# Side-chain replacements in a minibinder against the ferric uptake regulation protein

The target is the ferric uptake regulation protein of Spirochaeta thermophila, from a family of metal-sensing transcription regulators.

Target sequence: MNRTAEALRKKDAVAVLREHGIKVSHQRVLVLEYLLEHDTHPTVDTIYQDLLPHVPGLSKTTVYNTVRLFVEKGIAQELTIEGTEFRYDIADPSHAHFKCVRCGALYDLPLPQELSAALRVPPGFRLEESHLYLKGVCPSCTRTN

Starting 72-residue binder: GLSPEERRRARFAELAKREFRKFLRENGFDESLADDDDQAAQVANAAEDEANIERLMREIFEELKRLLRRSQ

Structure prediction before any mutation:
């Protein structure tokens, strides 16, 4: 059971911003609420298109700067799955990401606590991030062969 | 050199920061919250004239005020 991401997704966005040293602003709250409410691994373009009707004058650059700030501060993570277009999610070290090679869908799979606890680096290295990336065929594509 | 439209947008962004800072000050909030280039650019992109800037910043301020009160 992933408790860190689940607990974060239940928190108020203003509180999350403050806890991570980010000055609160309207567009930052809306982008963060979007990520907290959606586990679809959106691109910047997807976030931008979905928020634009509610935020006059919103630019794709503003969304990009906001998600980069969230990654820098540890709220979000970049998923480098498909070349130059990044996907974003709330930071969650307790999940692996599975990409179906048939349909391209991304899934969050729970990472057993024993596996995450076993990740070690030699003395003198400082581990800042670890990502587990799985590729295979999803249940939907398995049914259709 | 900036184009005429780029100069107008830069002026609108500066006005947006000034108006937001005024709302923050008048309501006892941290004025440094007005130091947000992305918010200012967003308003500058949406505004048709200077009166429009005040209205948009007031709307954003009222939304932010509500969010801050809810978070407590």
């Amino acid at each position: 059971m992933n408790r860190t991401a689940e607990a974060l997704r239940k928190k108020d966005a203003v509180a999350v911003l403050r806890e991570h040293g980010i000055k609160v602003s309207h567009q930052r709250v809306l982008v963060l609420e979007y990520l907290l409410e959606h586990d679809t691994h959106p691109t910047v373009d997807t976030i931008y298109q979905d928020l634009l009707p509610h935020v006059p004058g919103l630019s794709k650059t503003t969304v990009y700067n906001t998600v980069r700030l969230f990654v820098e501060k540890g709220i979000a993570q970049e998923l480098t799955i498909e070349g130059t277009e990044f996907r974003y999610d709330i930071a969650d070290p307790s999940h692996a990401h599975f990409k179906c090679v048939r349909c391209g869908a991304l899934y969050d799979l729970p990472l057993p606590q024993e596996l995450s606890a076993a990740l070690r680096v030699p003395p003198g290295f400082r581990l800042e991030e670890s990502h587990l990336y799985l590729k295979g065929v999803c249940p939907s594509c398995t049914r259709t062969n | 050199g900036l184009s005429p439209e780029e100069r107008r947008r830069a002026r609108f962004a500066e006005l947006a920061k000034r108006e937001f800072r005024k709302f923050l000050r008048e309501n006892g909030f941290d004025e440094s919250l007005a130091d947000d280039d992305d918010q200012a650019a967003q308003v500058a992109n949406a505004a048709e004239d200077e009166a429009n800037i005040e209205r948009l910043m007031r709307e954003i301020f009222e939304e932010l005020k509500r969010l801050l009160r809810r978070s407590q």

The target's site includes a loop at Lys23 to Ser25, the helix running on from His26, a loop at Val55 to Gly57, and nearby Asp12, Val14 and Arg18. The binder faces it with helices 2 and 3 and the loop before helix 2.

All structures and binding outcomes here come from a prediction model, not from measurement. Each mutant is made from and compared with the template, the best design so far.

## D36P/Q39M/N52E

D36P/Q39M/N52E is predicted to stabilize the complex and becomes the template. In helix 2, Pro36 gives up the aspartate's hydrogen bonds to target Ser25 and Gln27, while Met39 packs against Ser25, which glutamine only grazed. Position 52 makes no lasting contact either way. Binder Leu33 and Asp35 gain backbone hydrogen bonds with target Val24, which may outweigh the losses, though no single replacement can be credited.

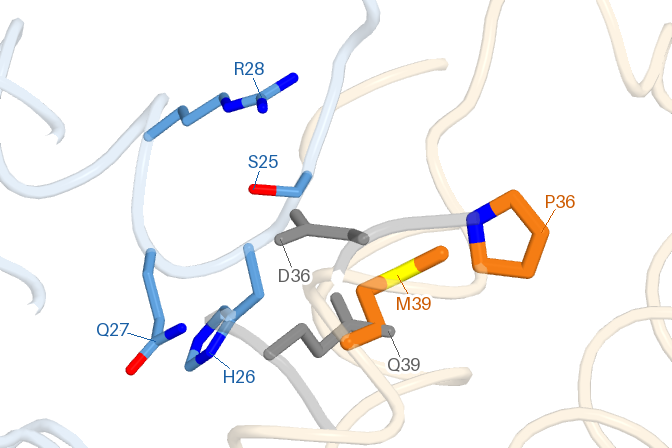
Q39M and D36P near target Ser25, His26, Gln27 and Arg28, with old side chains gray, new ones orange and target residues blue. Throughout, dashed lines are the polar contacts of just the one model drawn; the text follows the consensus of the predictions, so the two can differ.

## Q42G/E63D

Q42G/E63D comes out far behind in the prediction, with no reliable placement on the target. In the template, Gln42 hydrogen-bonds to target His26 and the Pro56 backbone, and Glu63 leans on His26. Glycine removes that bridging side chain and tends to weaken helices, while aspartate shortens the reach from position 63. Either could be responsible.

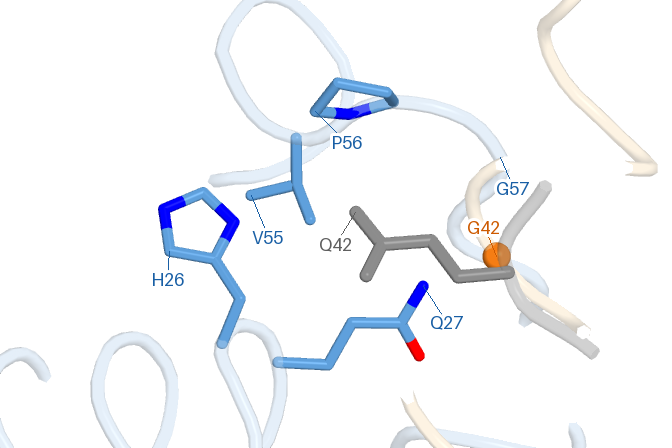
Q42G beside target His26, Gln27 and Val55 to Gly57.

## A34F

A34F is computed to be favorable and is carried forward. The loop alanine hardly reached target Lys23 and Val24, whereas phenylalanine rests against Val24. Binder Met39 also gains packing with target His26, and Glu63 a hydrogen bond to it. The ring probably helps by covering nonpolar surface that a methyl group left open.

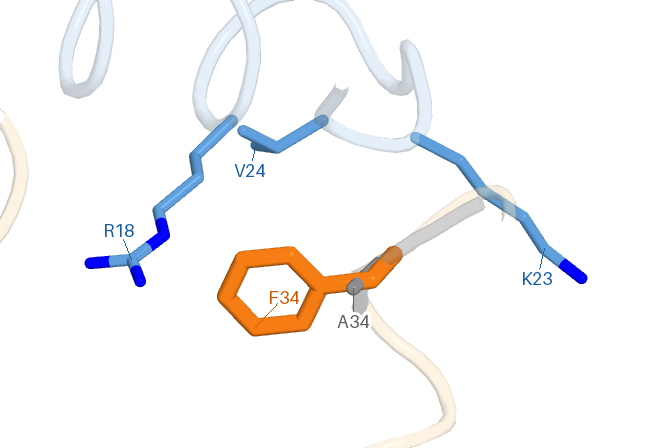
A34F with target Arg18, Lys23 and Val24.

## L56F/L64I/R70A

L56F/L64I/R70A is predicted to destabilize the complex strongly. Along helix 3, Phe56 and Ile64 pack against target Pro56 and His26 respectively, both only brushed by the leucines. However, Ala70 cannot keep the arginine's salt bridges with target Asp12 and Glu33, and binder Glu63 loses its hydrogen bond to His26. The added packing seems a poor trade for these polar contacts.

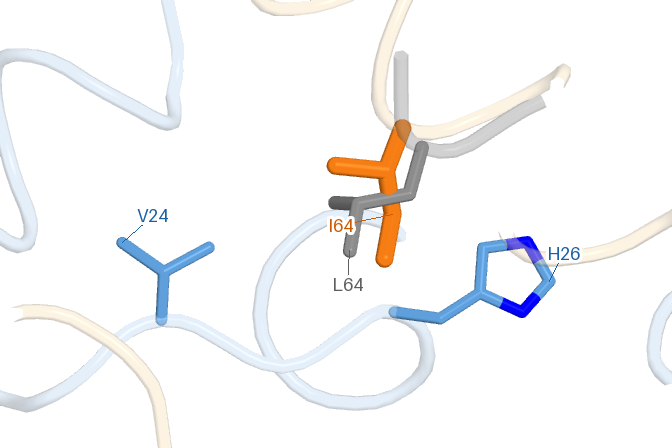
L64I next to target Val24 and His26.

## L33I/F34L/L64F

With L33I/F34L/L64F, the prediction is essentially unchanged, and the template stays. Ile33 keeps the backbone hydrogen bond to target Val24, but Leu34 only skims that valine, where phenylalanine sat firmly. Phe64 lies against target Val24, Ser25 and His26 more closely than leucine did. Packing lost in the loop may be offset from helix 3.

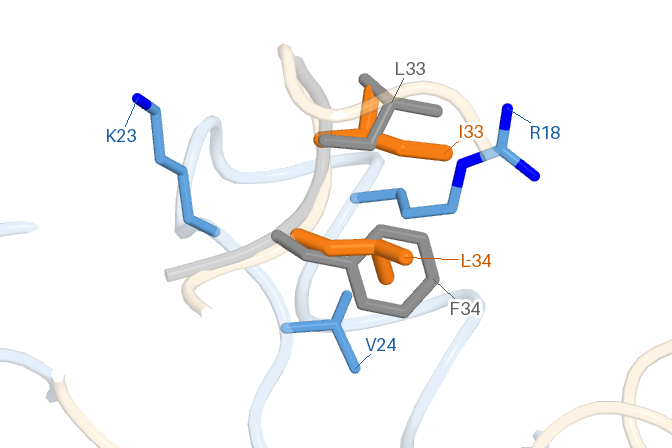
L33I and F34L near target Arg18, Lys23 and Val24.

## N45W

N45W alone is computed to be strongly unfavorable. Asn45, in helix 2, sits against target Gly57 and hydrogen-bonds to its backbone; tryptophan finds no stable contact. Binder Asp38 also loses its hydrogen bond to target Gln27, and Ala46 its packing with Pro56. A small amide appears to suit this exposed backbone far better than a bulky ring.

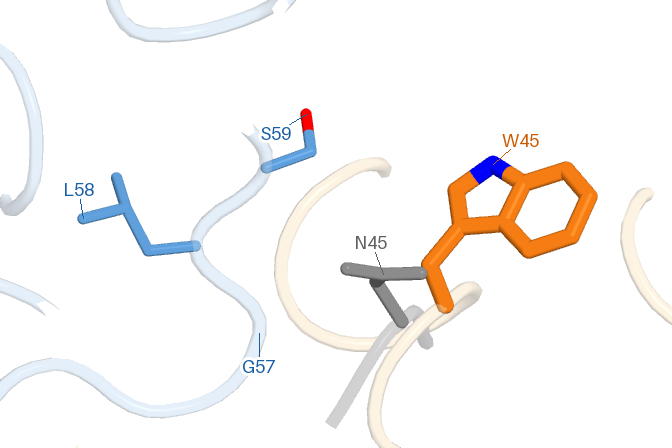
N45W beside target Gly57, Leu58 and Ser59.

## D38T/E59D/I60K

D38T/E59D/I60K falls far behind in the prediction, and its binding position is uncertain. The template's Asp38 hydrogen-bonds to target Ser25 and Gln27, Ile60 packs against target His26 and Pro56, and Glu59 has no lasting contact. Threonine probably cannot reproduce the carboxylate's bonds, and lysine brings a charge to a packing position.

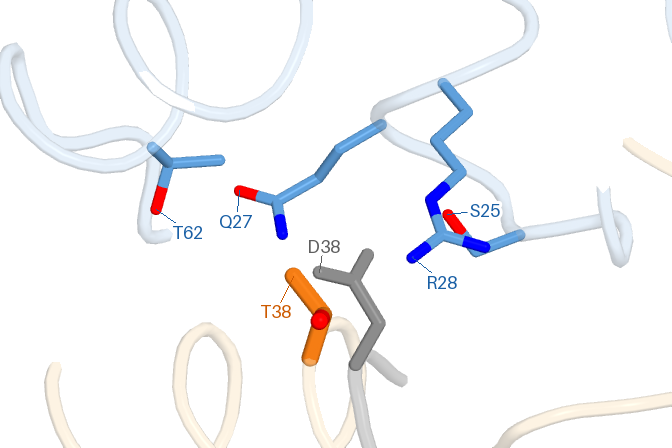
D38T overlaid on the template's pose, with target Ser25, Gln27, Arg28 and Thr62.

## M39V/L56V/I60Y

The prediction for M39V/L56V/I60Y is sharply unfavorable and yields no dependable pose. Binder Met39 and Ile60 both contact target His26 in the template, while Leu56 only grazes target Pro56. Valine may be too short to replace methionine, and tyrosine too large to replace isoleucine.

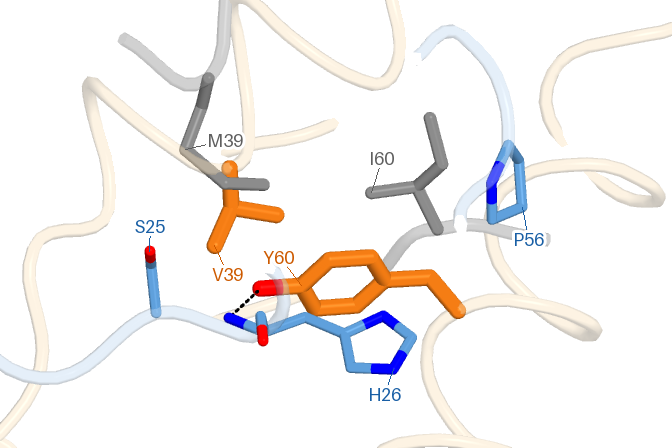
I60Y and M39V around target Ser25, His26 and Pro56.

## I53F

I53F is predicted to destabilize the complex greatly. Neither side chain at this helix 3 position holds a contact with the target. Even so, binder Gln42 comes away from target His26 and Asp38 loses its hydrogen bond to Gln27, while helix 3 picks up packing elsewhere. The effect looks indirect, perhaps a shift between the binder's helices to accommodate the ring.

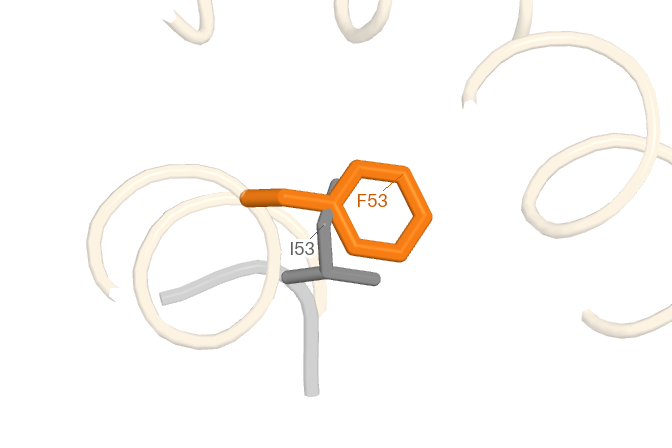
I53F, with no target residue close enough to be drawn.

## L33E/L67F

L33E/L67F comes out ahead in the prediction and is the new template. Binder Glu33 keeps the backbone hydrogen bond to target Val24 and adds a salt bridge with Arg18, which leucine cannot form. In helix 3, Phe67 extends the leucine's contact with target Val29 to Leu30 and the target's own Glu33. Charge pairing, broader packing or both could explain the gain.

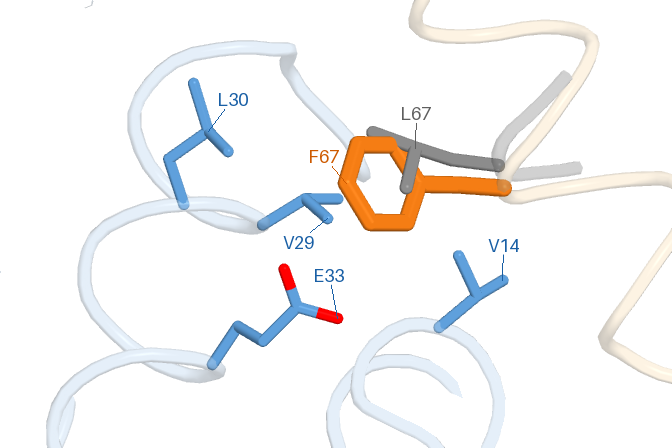
L67F with target Val14, Val29, Leu30 and Glu33.

## F34D/M39H/F67R

F34D/M39H/F67R is computed to be highly unfavorable, and the binder can no longer be placed with confidence. In the template, Phe34 covers target Val24, Met39 meets Ser25 and His26, and Phe67 lies on Val29 and Leu30. All become polar or charged, which probably suits these largely nonpolar contacts poorly.

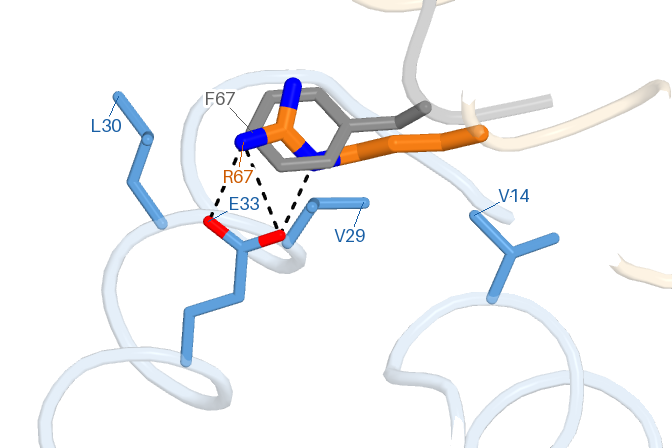
F67R facing target Val14, Val29, Leu30 and Glu33.

## L56V/F67L/S71A

L56V/F67L/S71A is predicted to stabilize the complex, so it replaces the template. Ala71 loses the serine's hydrogen bond to target Asp12 but packs against Asp12 and Val14, and binder Arg70 picks up a salt bridge with Asp12. Leu67 falls back to touching target Val29, so the ring's wider reach is apparently dispensable. Position 56 has no lasting contact before or after.

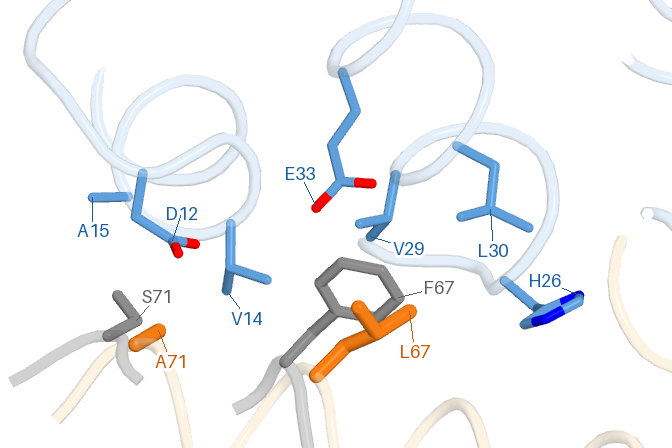
F67L and S71A near target Asp12, Val14, Val29, Leu30 and Glu33.

## L15E/Q42P/A46V

L15E/Q42P/A46V lands far behind in the prediction. Pro42 touches target Gln27, Val55 and Gly57, but lacks the glutamine's hydrogen bonds to His26 and the Pro56 backbone, and may distort helix 2. Val46 packs against target Pro56 as alanine did, and position 15 in helix 1 stays out of contact. A new salt bridge from binder Asp38 to target Arg28 does not appear to compensate.

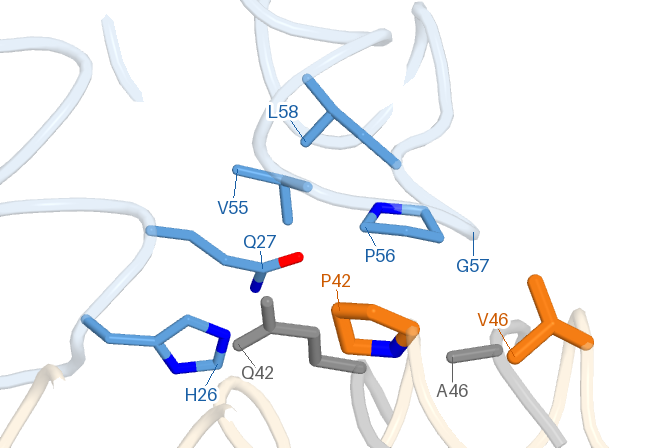
Q42P and A46V with target His26, Gln27 and Val55 to Leu58.

## E33L/I60V/L64V

E33L/I60V/L64V is predicted to destabilize the complex markedly. Leu33 retains the backbone hydrogen bond to target Val24 but forfeits the salt bridge with Arg18. Val60 still meets target His26 but no longer reaches Pro56. Val64 packs against His26 more closely than leucine did, yet binder Glu63 loses its hydrogen bond there. The lost charge pair and shorter reach may both contribute.

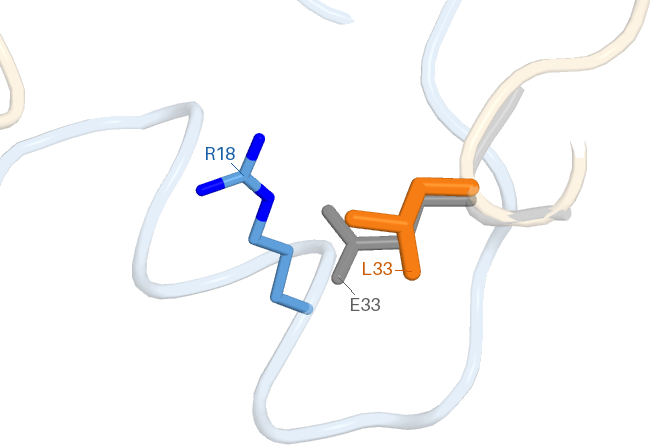
E33L beside target Arg18.

## F34R/A46N/E63Y

For F34R/A46N/E63Y, the computed result is very unfavorable, without a trustworthy pose. Arginine and asparagine put polar groups where Phe34 and Ala46 packed against target Val24 and Pro56. Tyrosine removes the Glu63 carboxylate that hydrogen-bonded to target His26. Any of these mismatches could account for the drop.

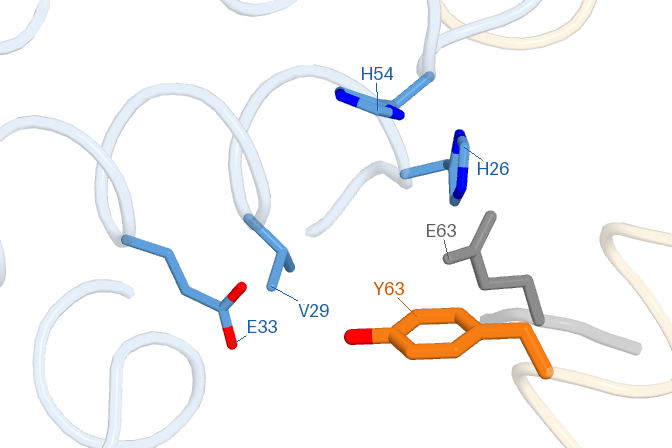
E63Y overlaid on the template's pose, with target His26, Val29, Glu33 and His54.

## E63F/L64H

E63F/L64H comes out far behind in the prediction. Phe63 spreads across target His26, Val29 and Leu30 but cannot form the glutamate's hydrogen bond. His64 presses against His26, which leucine only brushed, while binder Met39 loses contact with that histidine and Ile60 with target Pro56. The added rings may crowd out a better arrangement.

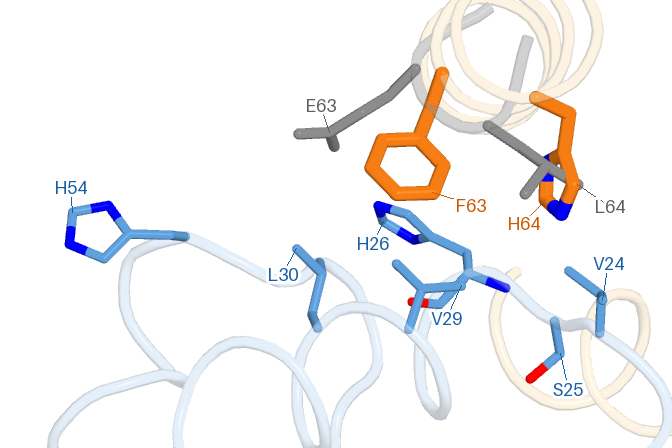
E63F and L64H around target Val24, Ser25, His26, Val29 and Leu30.

## The resulting design

The best design is the L56V/F67L/S71A mutant, which comes out far ahead of the start in the prediction and has a confidently modelled interface. Overall it carries L33E/A34F/D36P/Q39M/N52E/L56V/S71A, with position 67 back at leucine.

Final sequence: GLSPEERRRARFAELAKREFRKFLRENGFDESEFDPDDMAAQVANAAEDEAEIERVMREIFEELKRLLRRAQ

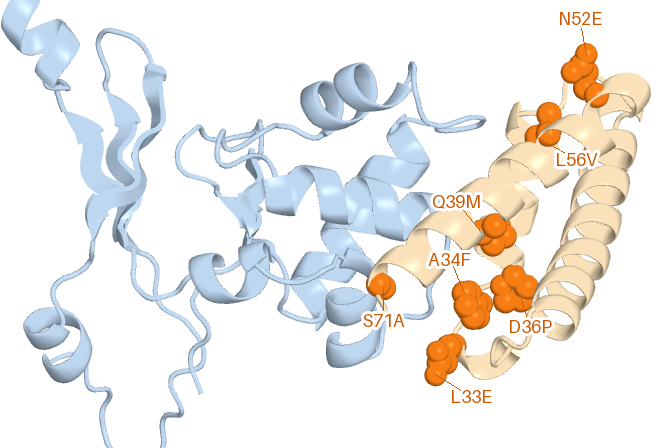
The whole final complex, with the target pale blue, the binder pale orange and side chains that differ from the start as orange spheres.

## What this target wants from a binder

In the binder's loop, the predictions favor phenylalanine at 34 against target Val24, backbone hydrogen bonds to Val24 from 33 and 35, and acidic side chains at those two positions to pair with target Arg18 and Arg28.

Around target His26, they favor packing from Met39 and Ile60 and hydrogen bonds from Gln42 and Glu63. Helix 2 also supplies Asp38 for target Ser25 and Gln27, a small amide at 45 for the Gly57 backbone, and Ala46 against target Pro56. Helix 3 ends with nonpolar Leu67, Leu68 and Ala71 over target Val29 and Val14, and Arg70 paired with target Asp12 and Glu33.

The predictions disfavor tryptophan at 45 and phenylalanine at 53, each tested alone. Less certainly, since the replacements came in groups, they argue against charges at 34, 60 and 67 and against giving up the polar side chains at 38, 42, 63 and 70. Extra packing that displaces hydrogen bonds or salt bridges is generally computed to be a poor bargain here.